A nanobody against a Neisseria toxin-antitoxin protein

A methionine, its flexible, nonpolar side chain flanked by a glycine and an alanine, lies in a loop of the target, a toxin-antitoxin system protein from Neisseria. Tyrosines and arginines occupy neighboring loops, strands and helices. The binder was a nanobody of 115 residues, with three variable loops, CDR1 to CDR3, on a supporting framework. Every structure and every effect on binding described here came from calculation, and none was measured.

The target sequence, possibly one domain of the protein, was: MTHNSKQAERQRRYEKRIATIQASKYGLMNNSKWAKIFRLITEYTGVVEARAKILGDEYLYSMKLEIYADTLSSSESYSTNLRGYTADGMAGPLKLAEIEYIIVTLPPNIDHETLLLIIHQSGQYEIEIQADTLIVYGWK

The starting nanobody was: EVQLVESGGGLVQTGDSLRLSCAASGSISDLGPMAWFRQAPGKQRELVARVFEPRPDYYADFAKVRFTISRDTAKQTVYLQMSSLRPEDTAVYYCAVSRDRRDYWGQGTQVTVSS

The two are predicted to dock like this:
């Protein structure tokens, strides 16, 4: 049983560290805006994966451009969900509020100006494109 | 290049425990997250657990109570301690690791849990 206590303590320390970093930065996204831009990117470009930079972490995590779906259907019991998380990737679900930025590699056939226009028509986003890479910021 | 070798699978009875091991070799400095996945016949591959400090360990709901992931960084080996095994845990278990935006997979080890 000490395993569950140890895990809970690690989770609390992690959350404190993240909150401290967040207090020193400007939040640019919410869960709804992440969901919208994931959909826009996947529908326009066909790209379904990205890399995420998480606050306080130097590693670029592989992620799906998809919000975590409830694993239980409407015909079964509900679980406490992972609302505000990405779908399962190699690193497990990632919490949207912790994403500093994502990096999407664009196929060569994608018109960058058209993509930017589509994104900005849907809302206010902090984004940039460098070469074949789209960057979407969650915090600055 | 990273090579992963799983071991520790086998046939066990309901309620038994098993410990799976996965040894990484090759170009193994700067490895990213290491994880266990499983795939039962006719089902999609699913994440079981993942370890990568400083993030907390991740467990799928079915694994949170009964399974423990751990990593020996000196040996670059990841373990999955499985307890209270059930027939629905029957699957091929795969070890995986990320490095340099690539994912590497082992060949899998079969775990079969009989009634």
């Amino acid at each position: 049983m000490t395993h569950n206590s140890k895990q809970a303590e690690r989770q609390r320390r992690y959350e404190k560290r993240i909150a401290t970093i967040q207090a020193s930065k400007y939040g640019l996204m919410n869960n709804s805006k992440w969901a919208k831009i994931f959909r826009l990117i996947t529908e326009y470009t066909g790209v379904v994966e990205a890399r995420a930079k998480i606050l306080g972490d130097e590693y670029l995590y592989s992620m799906k451009l998809e919000i975590y779906a409830d694993t239980l259907s409407s015909s079964e019991s509900y679980s406490t969900n992972l609302r505000g998380y990405t779908a399962d990737g190699m690193a497990g679900p990632l919490k949207l509020a912790e994403i500093e930025y994502i990096i999407v590699t664009l196929p060569p056939n994608i018109d960058h100006e058209t993509l930017l226009l589509i994104i900005h028509q849907s809302g206010q986003y902090e984004i940039e494109i460098q070469a074949d890479t789209l960057i979407v910021y969650g915090w600055k | 290049e990273v090579q992963l070798v799983e071991s520790g699978g086998g046939l066990v009875q309901t309620g038994d425990s098993l410990r799976l091991s996965c040894a990484a070799s090759g170009s193994i400095s700067d490895l990213g997250p290491m994880a266990w996945f499983r795939q039962a016949p006719g089902k999609q591959r699913e994440l079981v657990a993942r370890v990568f400090e400083p993030r907390p360990d991740y467990y799928a709901d079915f694994a949170k109570v009964r399974f423990t992931i751990s990593r020996d960084t000196a040996k670059q080996t990841v373990y999955l301690q499985m307890s209270s095994l059930r027939p629905e845990d029957t699957a091929v278990y795969y070890c995986a690791v990320s490095r340099d935006r690539r994912d590497y997979w082992g060949q899998g080890t079969q775990v079969t849990v009989s009634s």

Residues are numbered sequentially along each chain, without an antibody numbering scheme, and all mutations were in the binder. The starting design, which could not be placed on the target with confidence, served as the first running best.

G32A, in CDR1, lowered computed binding. It added a methyl group and restricted the backbone, but neither version had a reliable pose from which to read a cause.

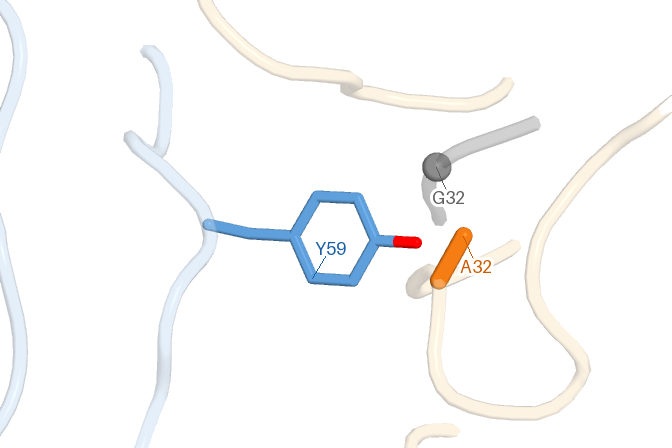
G32A is shown with target Tyr59, with the old side chain in gray, the new in orange and target residues in blue. The close-ups each come from a single predicted structure, whose polar contacts are dashed; some don't hold up in repeat predictions, and the text doesn't count them.

F52L and D57E, both in CDR2, ranked lower. An aromatic ring became aliphatic and an acid grew longer, while the binder's placement stayed uncertain.

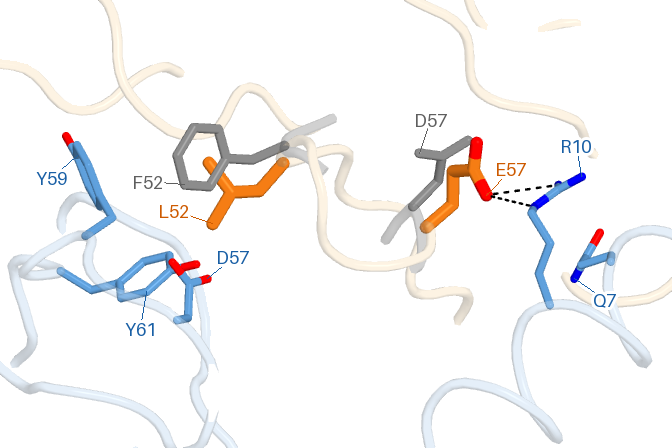
F52L and D57E are shown with target Gln7, Arg10, Tyr59 and Tyr61.

Y58N and Y59F in CDR2, with V97I in CDR3, were disfavored by the calculation. Again there were no dependable contacts to explain the result.

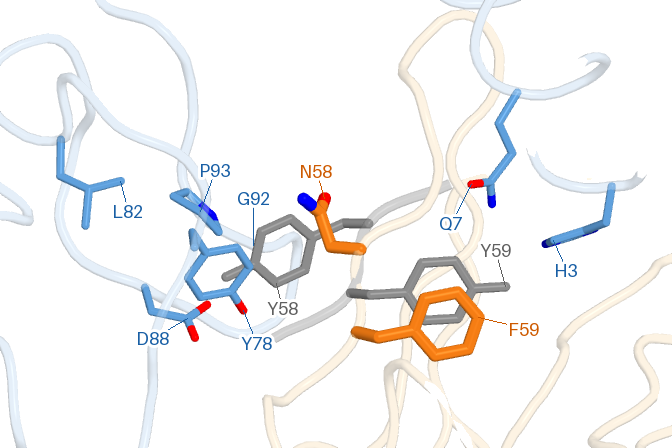
Y58N and Y59F are shown with target His3, Gln7, Tyr78 and Pro93.

With S98D and R99A in CDR3, computed binding went up sharply. A confident pose emerged, in which binder Asp98 formed a salt bridge with target Arg51 and both hydrogen-bonded to and lay against target Tyr59. Binder Ala99 made no lasting contact. Adding an acid and removing a positive charge plausibly suited the approach to an arginine, although neither mutation was tested alone. This design became the running best.

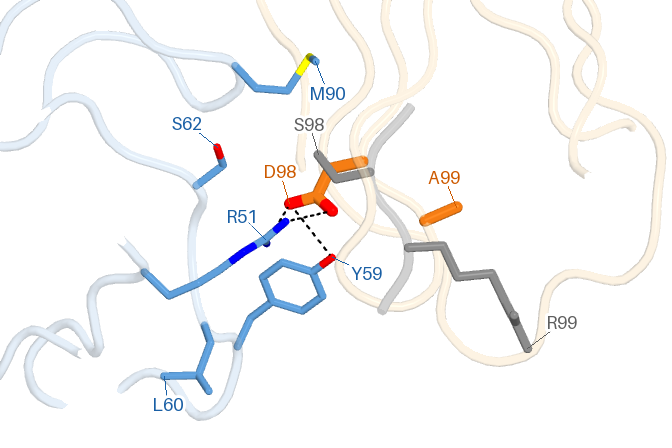
S98D and R99A are shown with target Arg51, Tyr59 and Ser62.

Y58V, in CDR2, ranked lower. Valine still touched target Pro93, and binder Arg55 gained contact with target Tyr14. The loss suggested that a small branched group covered the proline less well than a flat aromatic ring.

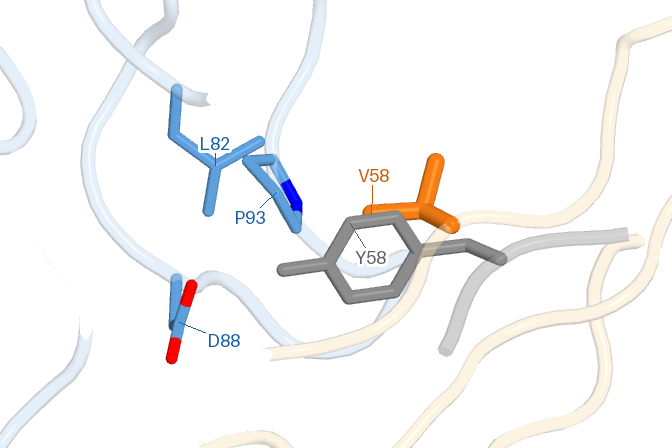
Y58V is shown with target Leu82, Asp88 and Pro93.

G32N, in CDR1, was strongly disfavored. The glycine had only grazed target Tyr59, yet asparagine left the complex without a reliable pose. As with alanine earlier, the loop may have lacked room for a side chain or needed glycine's flexibility.

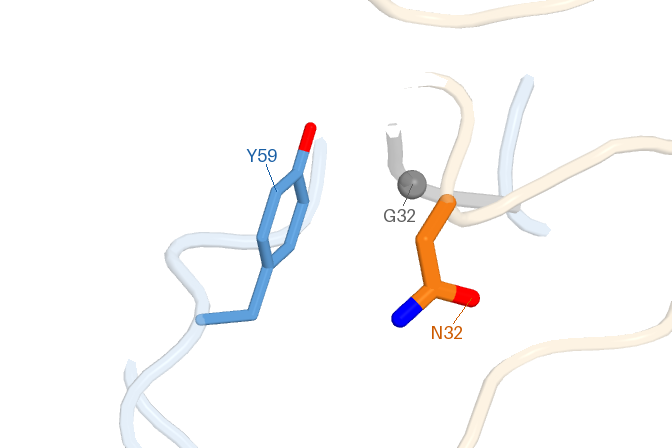
G32N is shown with target Tyr59.

D30F in CDR1, F52V in CDR2 and R101L in CDR3 together raised computed binding. Binder Phe30 rested against target Tyr59, as the aspartate had, while Val52 kept contact with target Tyr61 and gave up Tyr59. Binder Leu101 retained a backbone hydrogen bond to target Arg51 and contact with Leu60, adding a backbone bond to Tyr59 and packing against both Arg51 and Tyr59. Nonpolar groups probably suited this patch better than charges, though the credit could not be divided. All three mutations were carried forward.

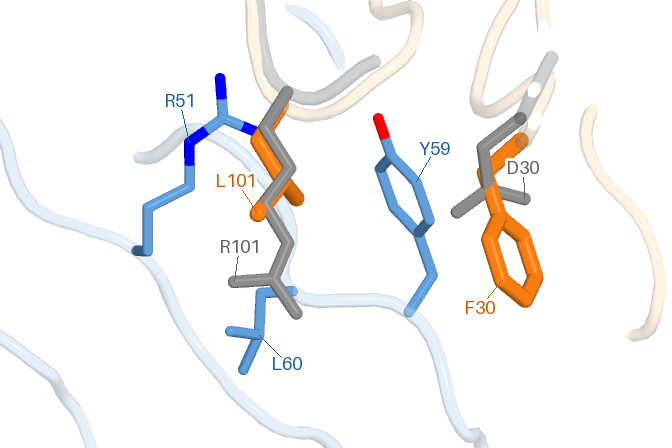
R101L and D30F are shown with target Arg51, Tyr59 and Leu60.

Y58W in CDR2 and A96V in CDR3 ranked far lower. The larger side chains met the same target partners, Pro93 and Met90 respectively, while binder Asp61 in the framework lost touch with target Tyr78. The added bulk may have shifted the binder without winning new contacts.

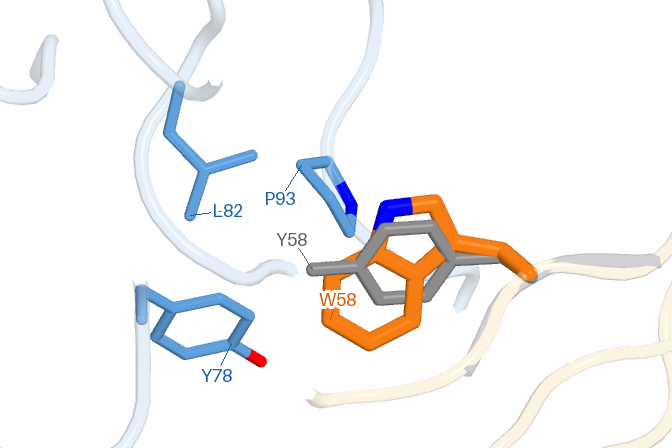
Y58W is shown with target Tyr78, Leu82 and Pro93.

L101V, in CDR3, sent computed binding steeply down. Leucine had lain against target Arg51, Tyr59 and Leu60, whereas valine gave no trustworthy pose. Being nonpolar was evidently insufficient: valine is shorter and branches next to the backbone, which may have disturbed both the packing and the main-chain hydrogen bonds.

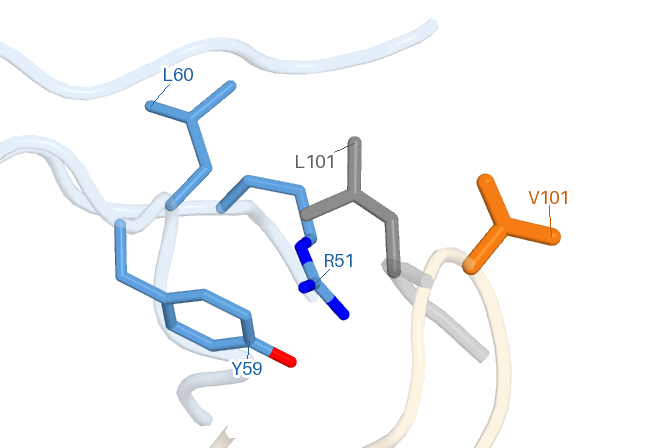
L101V is shown with target Arg51, Tyr59 and Leu60.

A96F and D103M, both in CDR3, left computed binding about level. Both positions still touched target Met90. Removing binder Asp103 cost a salt bridge with target Arg51 and a hydrogen bond to Ser62, but also ended a close approach to the like-charged Glu49. Elsewhere, binder Phe30 reached target Glu58 and Ala99 made a backbone bond to target Tyr59, while framework contacts with target Asp88 and Tyr78 lapsed. Gains and losses apparently balanced, and the running best was unchanged.

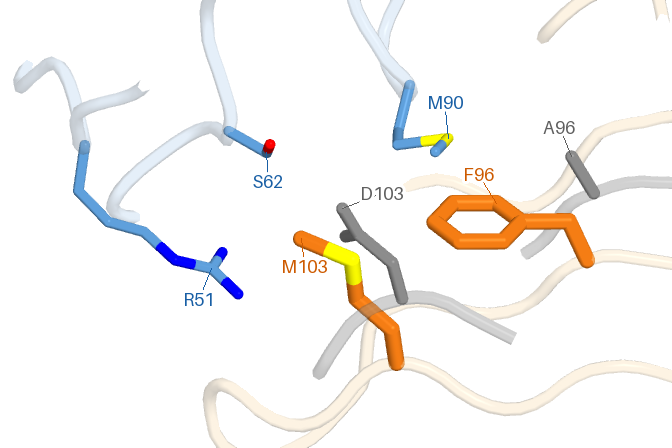
D103M and A96F are shown with target Arg51, Ser62 and Met90.

V52W and R55Q in CDR2, with A99L in CDR3, were heavily disfavored. Binder Trp52 added contact with target Tyr59 and a hydrogen bond to Tyr61. Binder Gln55 kept the arginine's contacts except a salt bridge with target Glu98, and Leu99, like alanine, scarcely reached the target. CDR2 gained backbone bonds to target Arg10 and Arg17, but binder Asp61 lost its hold on target Tyr78 and Ser79. Gains on one side of the interface may have come at the expense of the other.

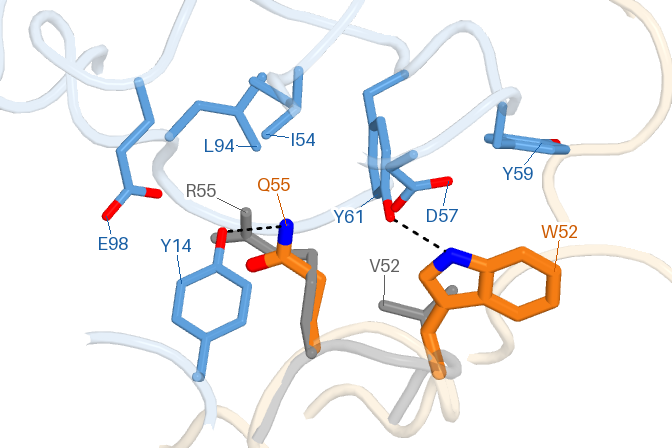
R55Q and V52W are shown with target Tyr14, Tyr59, Tyr61 and Glu98.

F30M in CDR1 and D103F in CDR3 lowered computed binding. Binder Met30 still lay against target Tyr59. Binder Phe103 kept contact with target Met90 but could not bond to Arg51 or Ser62, and framework Leu47 left target Asp88. Since a design with methionine at 103 had broken even, the missing polar bonds were unlikely to be the whole explanation.

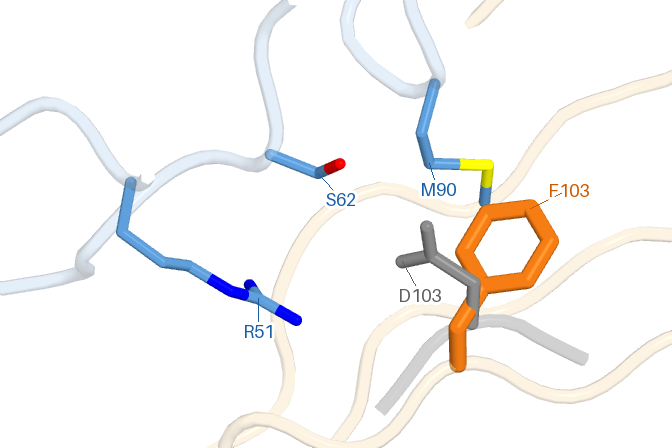
D103F is shown with target Arg51, Ser62 and Met90.

G32N and P33I, neighbors in CDR1, ranked much lower. Binder Asn32 now pressed against target Tyr59, while Ile33 lost the proline's contact with that ring, kept Tyr61 and Ala91, and reached Met90. Binder Asp61 lost packing on target Ser79, and Asp103 its bond to target Ser62. Replacing a glycine-proline pair probably reshaped the loop, and G32N had already been costly alone.

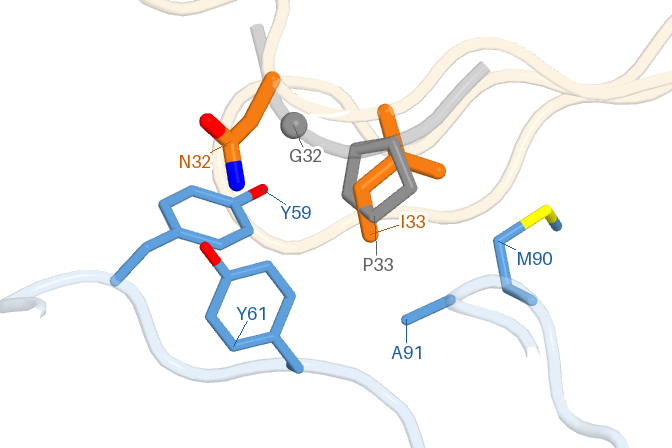
P33I and G32N are shown with target Tyr59, Tyr61, Met90 and Ala91.

R102W, in CDR3, brought a large fall in computed binding. The arginine had only brushed target Arg51, yet with tryptophan no confident pose remained. So slight a contact did not explain the loss.

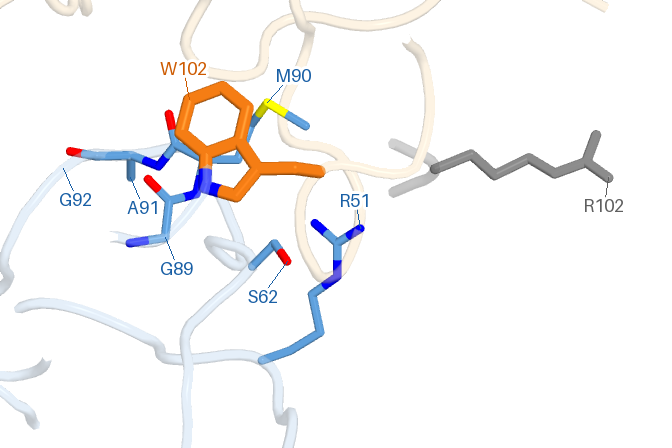
R102W, laid onto the earlier design's pose, is shown with target Arg51, Ser62 and Met90.

D57Y in CDR2 and D98F in CDR3 were strongly disfavored. Binder Asp57 had paired with target Arg10 and hydrogen-bonded to Gln7, while Asp98 had paired with target Arg51 and bonded to Tyr59 and the Ser62 backbone. With aromatic rings in their place, the pose became uncertain, suggesting that at least one acid anchored the complex.

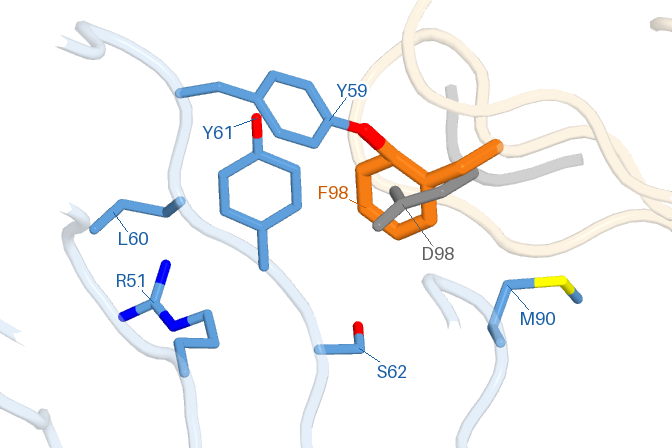
D98F is shown with target Arg51, Tyr59 and Ser62.

P54V and Y58P, both in CDR2, ranked lower. Binder Val54 touched target Asp57 as proline had, and Pro58 met target Thr80, Leu82 and Tyr85 as well as Pro93. Binder Arg50 traded its bond to the target Ala91 backbone for links to Asp88 and Gly89, and Glu53 gained a backbone bond to target Arg10. Binder Val52 and Leu47, however, lost their packing on target Tyr61 and Asp88. Moving a proline likely rearranged the loop, and the wider contact did not compensate.

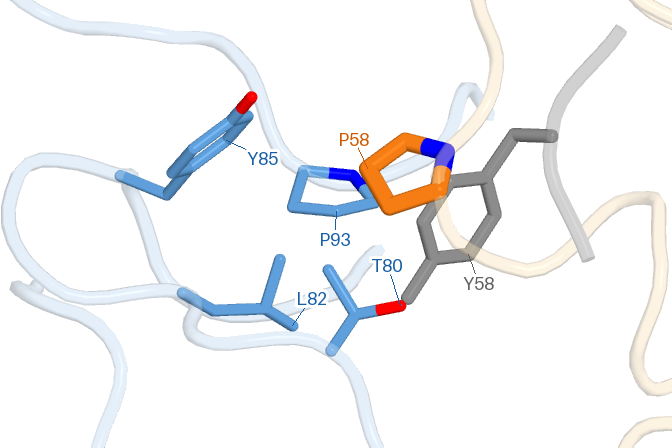
Y58P is shown with target Thr80, Leu82, Tyr85 and Pro93.

R55M, in CDR2, raised computed binding. Methionine gave up the salt bridge with target Glu98 and the hydrogen bond to Tyr14, but kept the backbone bond to Arg10 and the packing against Tyr14 and Tyr61, and it newly reached Leu94. Binder Leu101 meanwhile stopped packing against target Arg51. A flexible nonpolar chain seemed to suit these rings and the leucine better than a charge did; polar glutamine, tried earlier alongside other mutations, had not reached Leu94. This design became the running best.

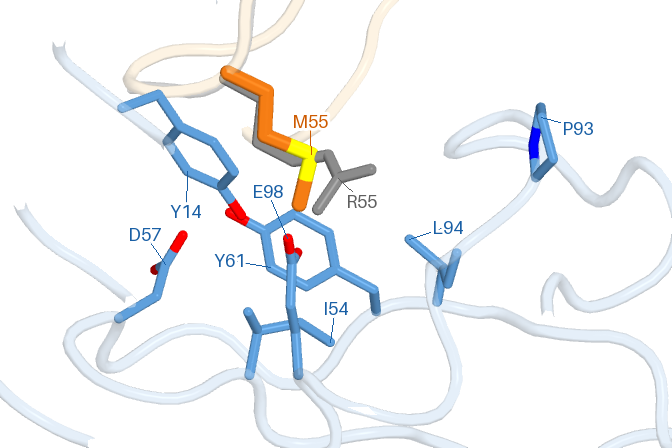
R55M is shown with target Tyr14, Tyr61, Leu94 and Glu98.

Y59S in CDR2 and D103E in CDR3 were favored by the calculation. Binder Tyr59 had hardly touched target His3, and serine made no steady contact. Binder Glu103 kept the bond to target Ser62 and the packing on Met90, but lost the Arg51 salt bridge and stayed near the like-charged Glu49. Framework Thr68 now met target His3, and binder Ala99 gained a backbone bond to target Tyr59. The benefit may have come from this resettling, since the mutated side chains showed no clear gain. Both mutations were kept.

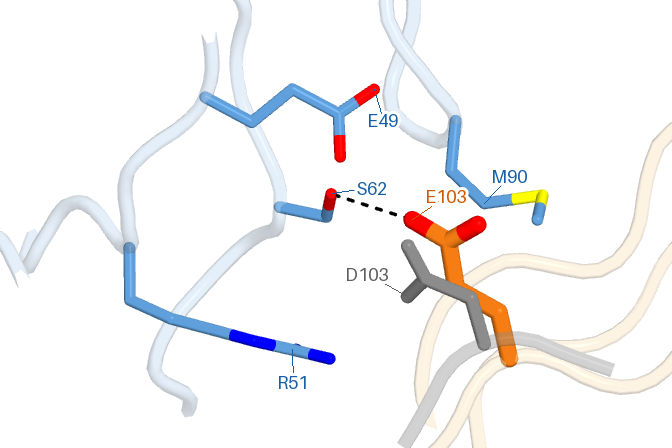
D103E is shown with target Glu49, Arg51, Ser62 and Met90.

That design was the best overall. Carrying D30F, F52V, R55M, Y59S, S98D, R99A, R101L and D103E, it ranked far above the start and had a confidently predicted interface.

Its sequence was: EVQLVESGGGLVQTGDSLRLSCAASGSISFLGPMAWFRQAPGKQRELVARVVEPMPDYSADFAKVRFTISRDTAKQTVYLQMSSLRPEDTAVYYCAVDADLREYWGQGTQVTVSS

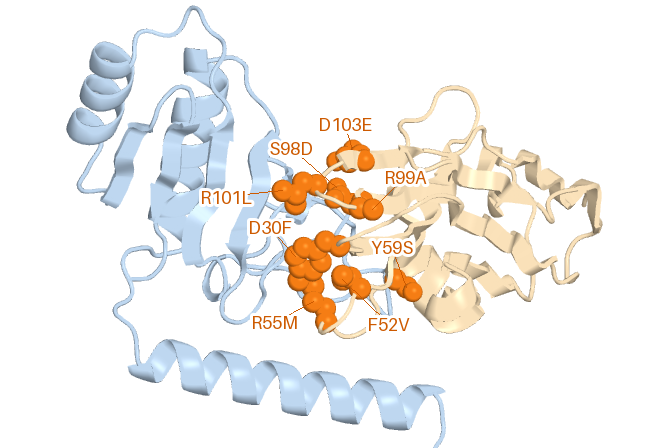
The final complex is shown with the target in pale blue, the binder in pale orange and the side chains that differ from the start as orange spheres.

The predictions favored a binder that combined acidic partners for the target's arginines with fitted nonpolar packing. Binder Asp98 faced target Arg51, while binder Asp57 and Glu53 faced target Arg10. Target Tyr59 and Tyr61 were covered by binder Phe30, Pro33, Val52, Met55 and Leu101, with single mutations supporting methionine over arginine at 55 and leucine over valine at 101. Target Met90 was surrounded by binder Pro33, Phe37, Ala96, Glu103 and Trp105, and target Pro93 was best served by binder Tyr58. At the framework edge, binder Asp61 and Lys64 supplied hydrogen bonds to the target's Ser79-Thr80 segment.

The calculation argued against giving binder position 32 a side chain, putting tryptophan at 102, or exchanging the acids at 57 and 98 together for aromatic rings. Extra bulk and extra contacts were no guarantee of stronger predicted binding, particularly when contacts elsewhere in the interface were lost.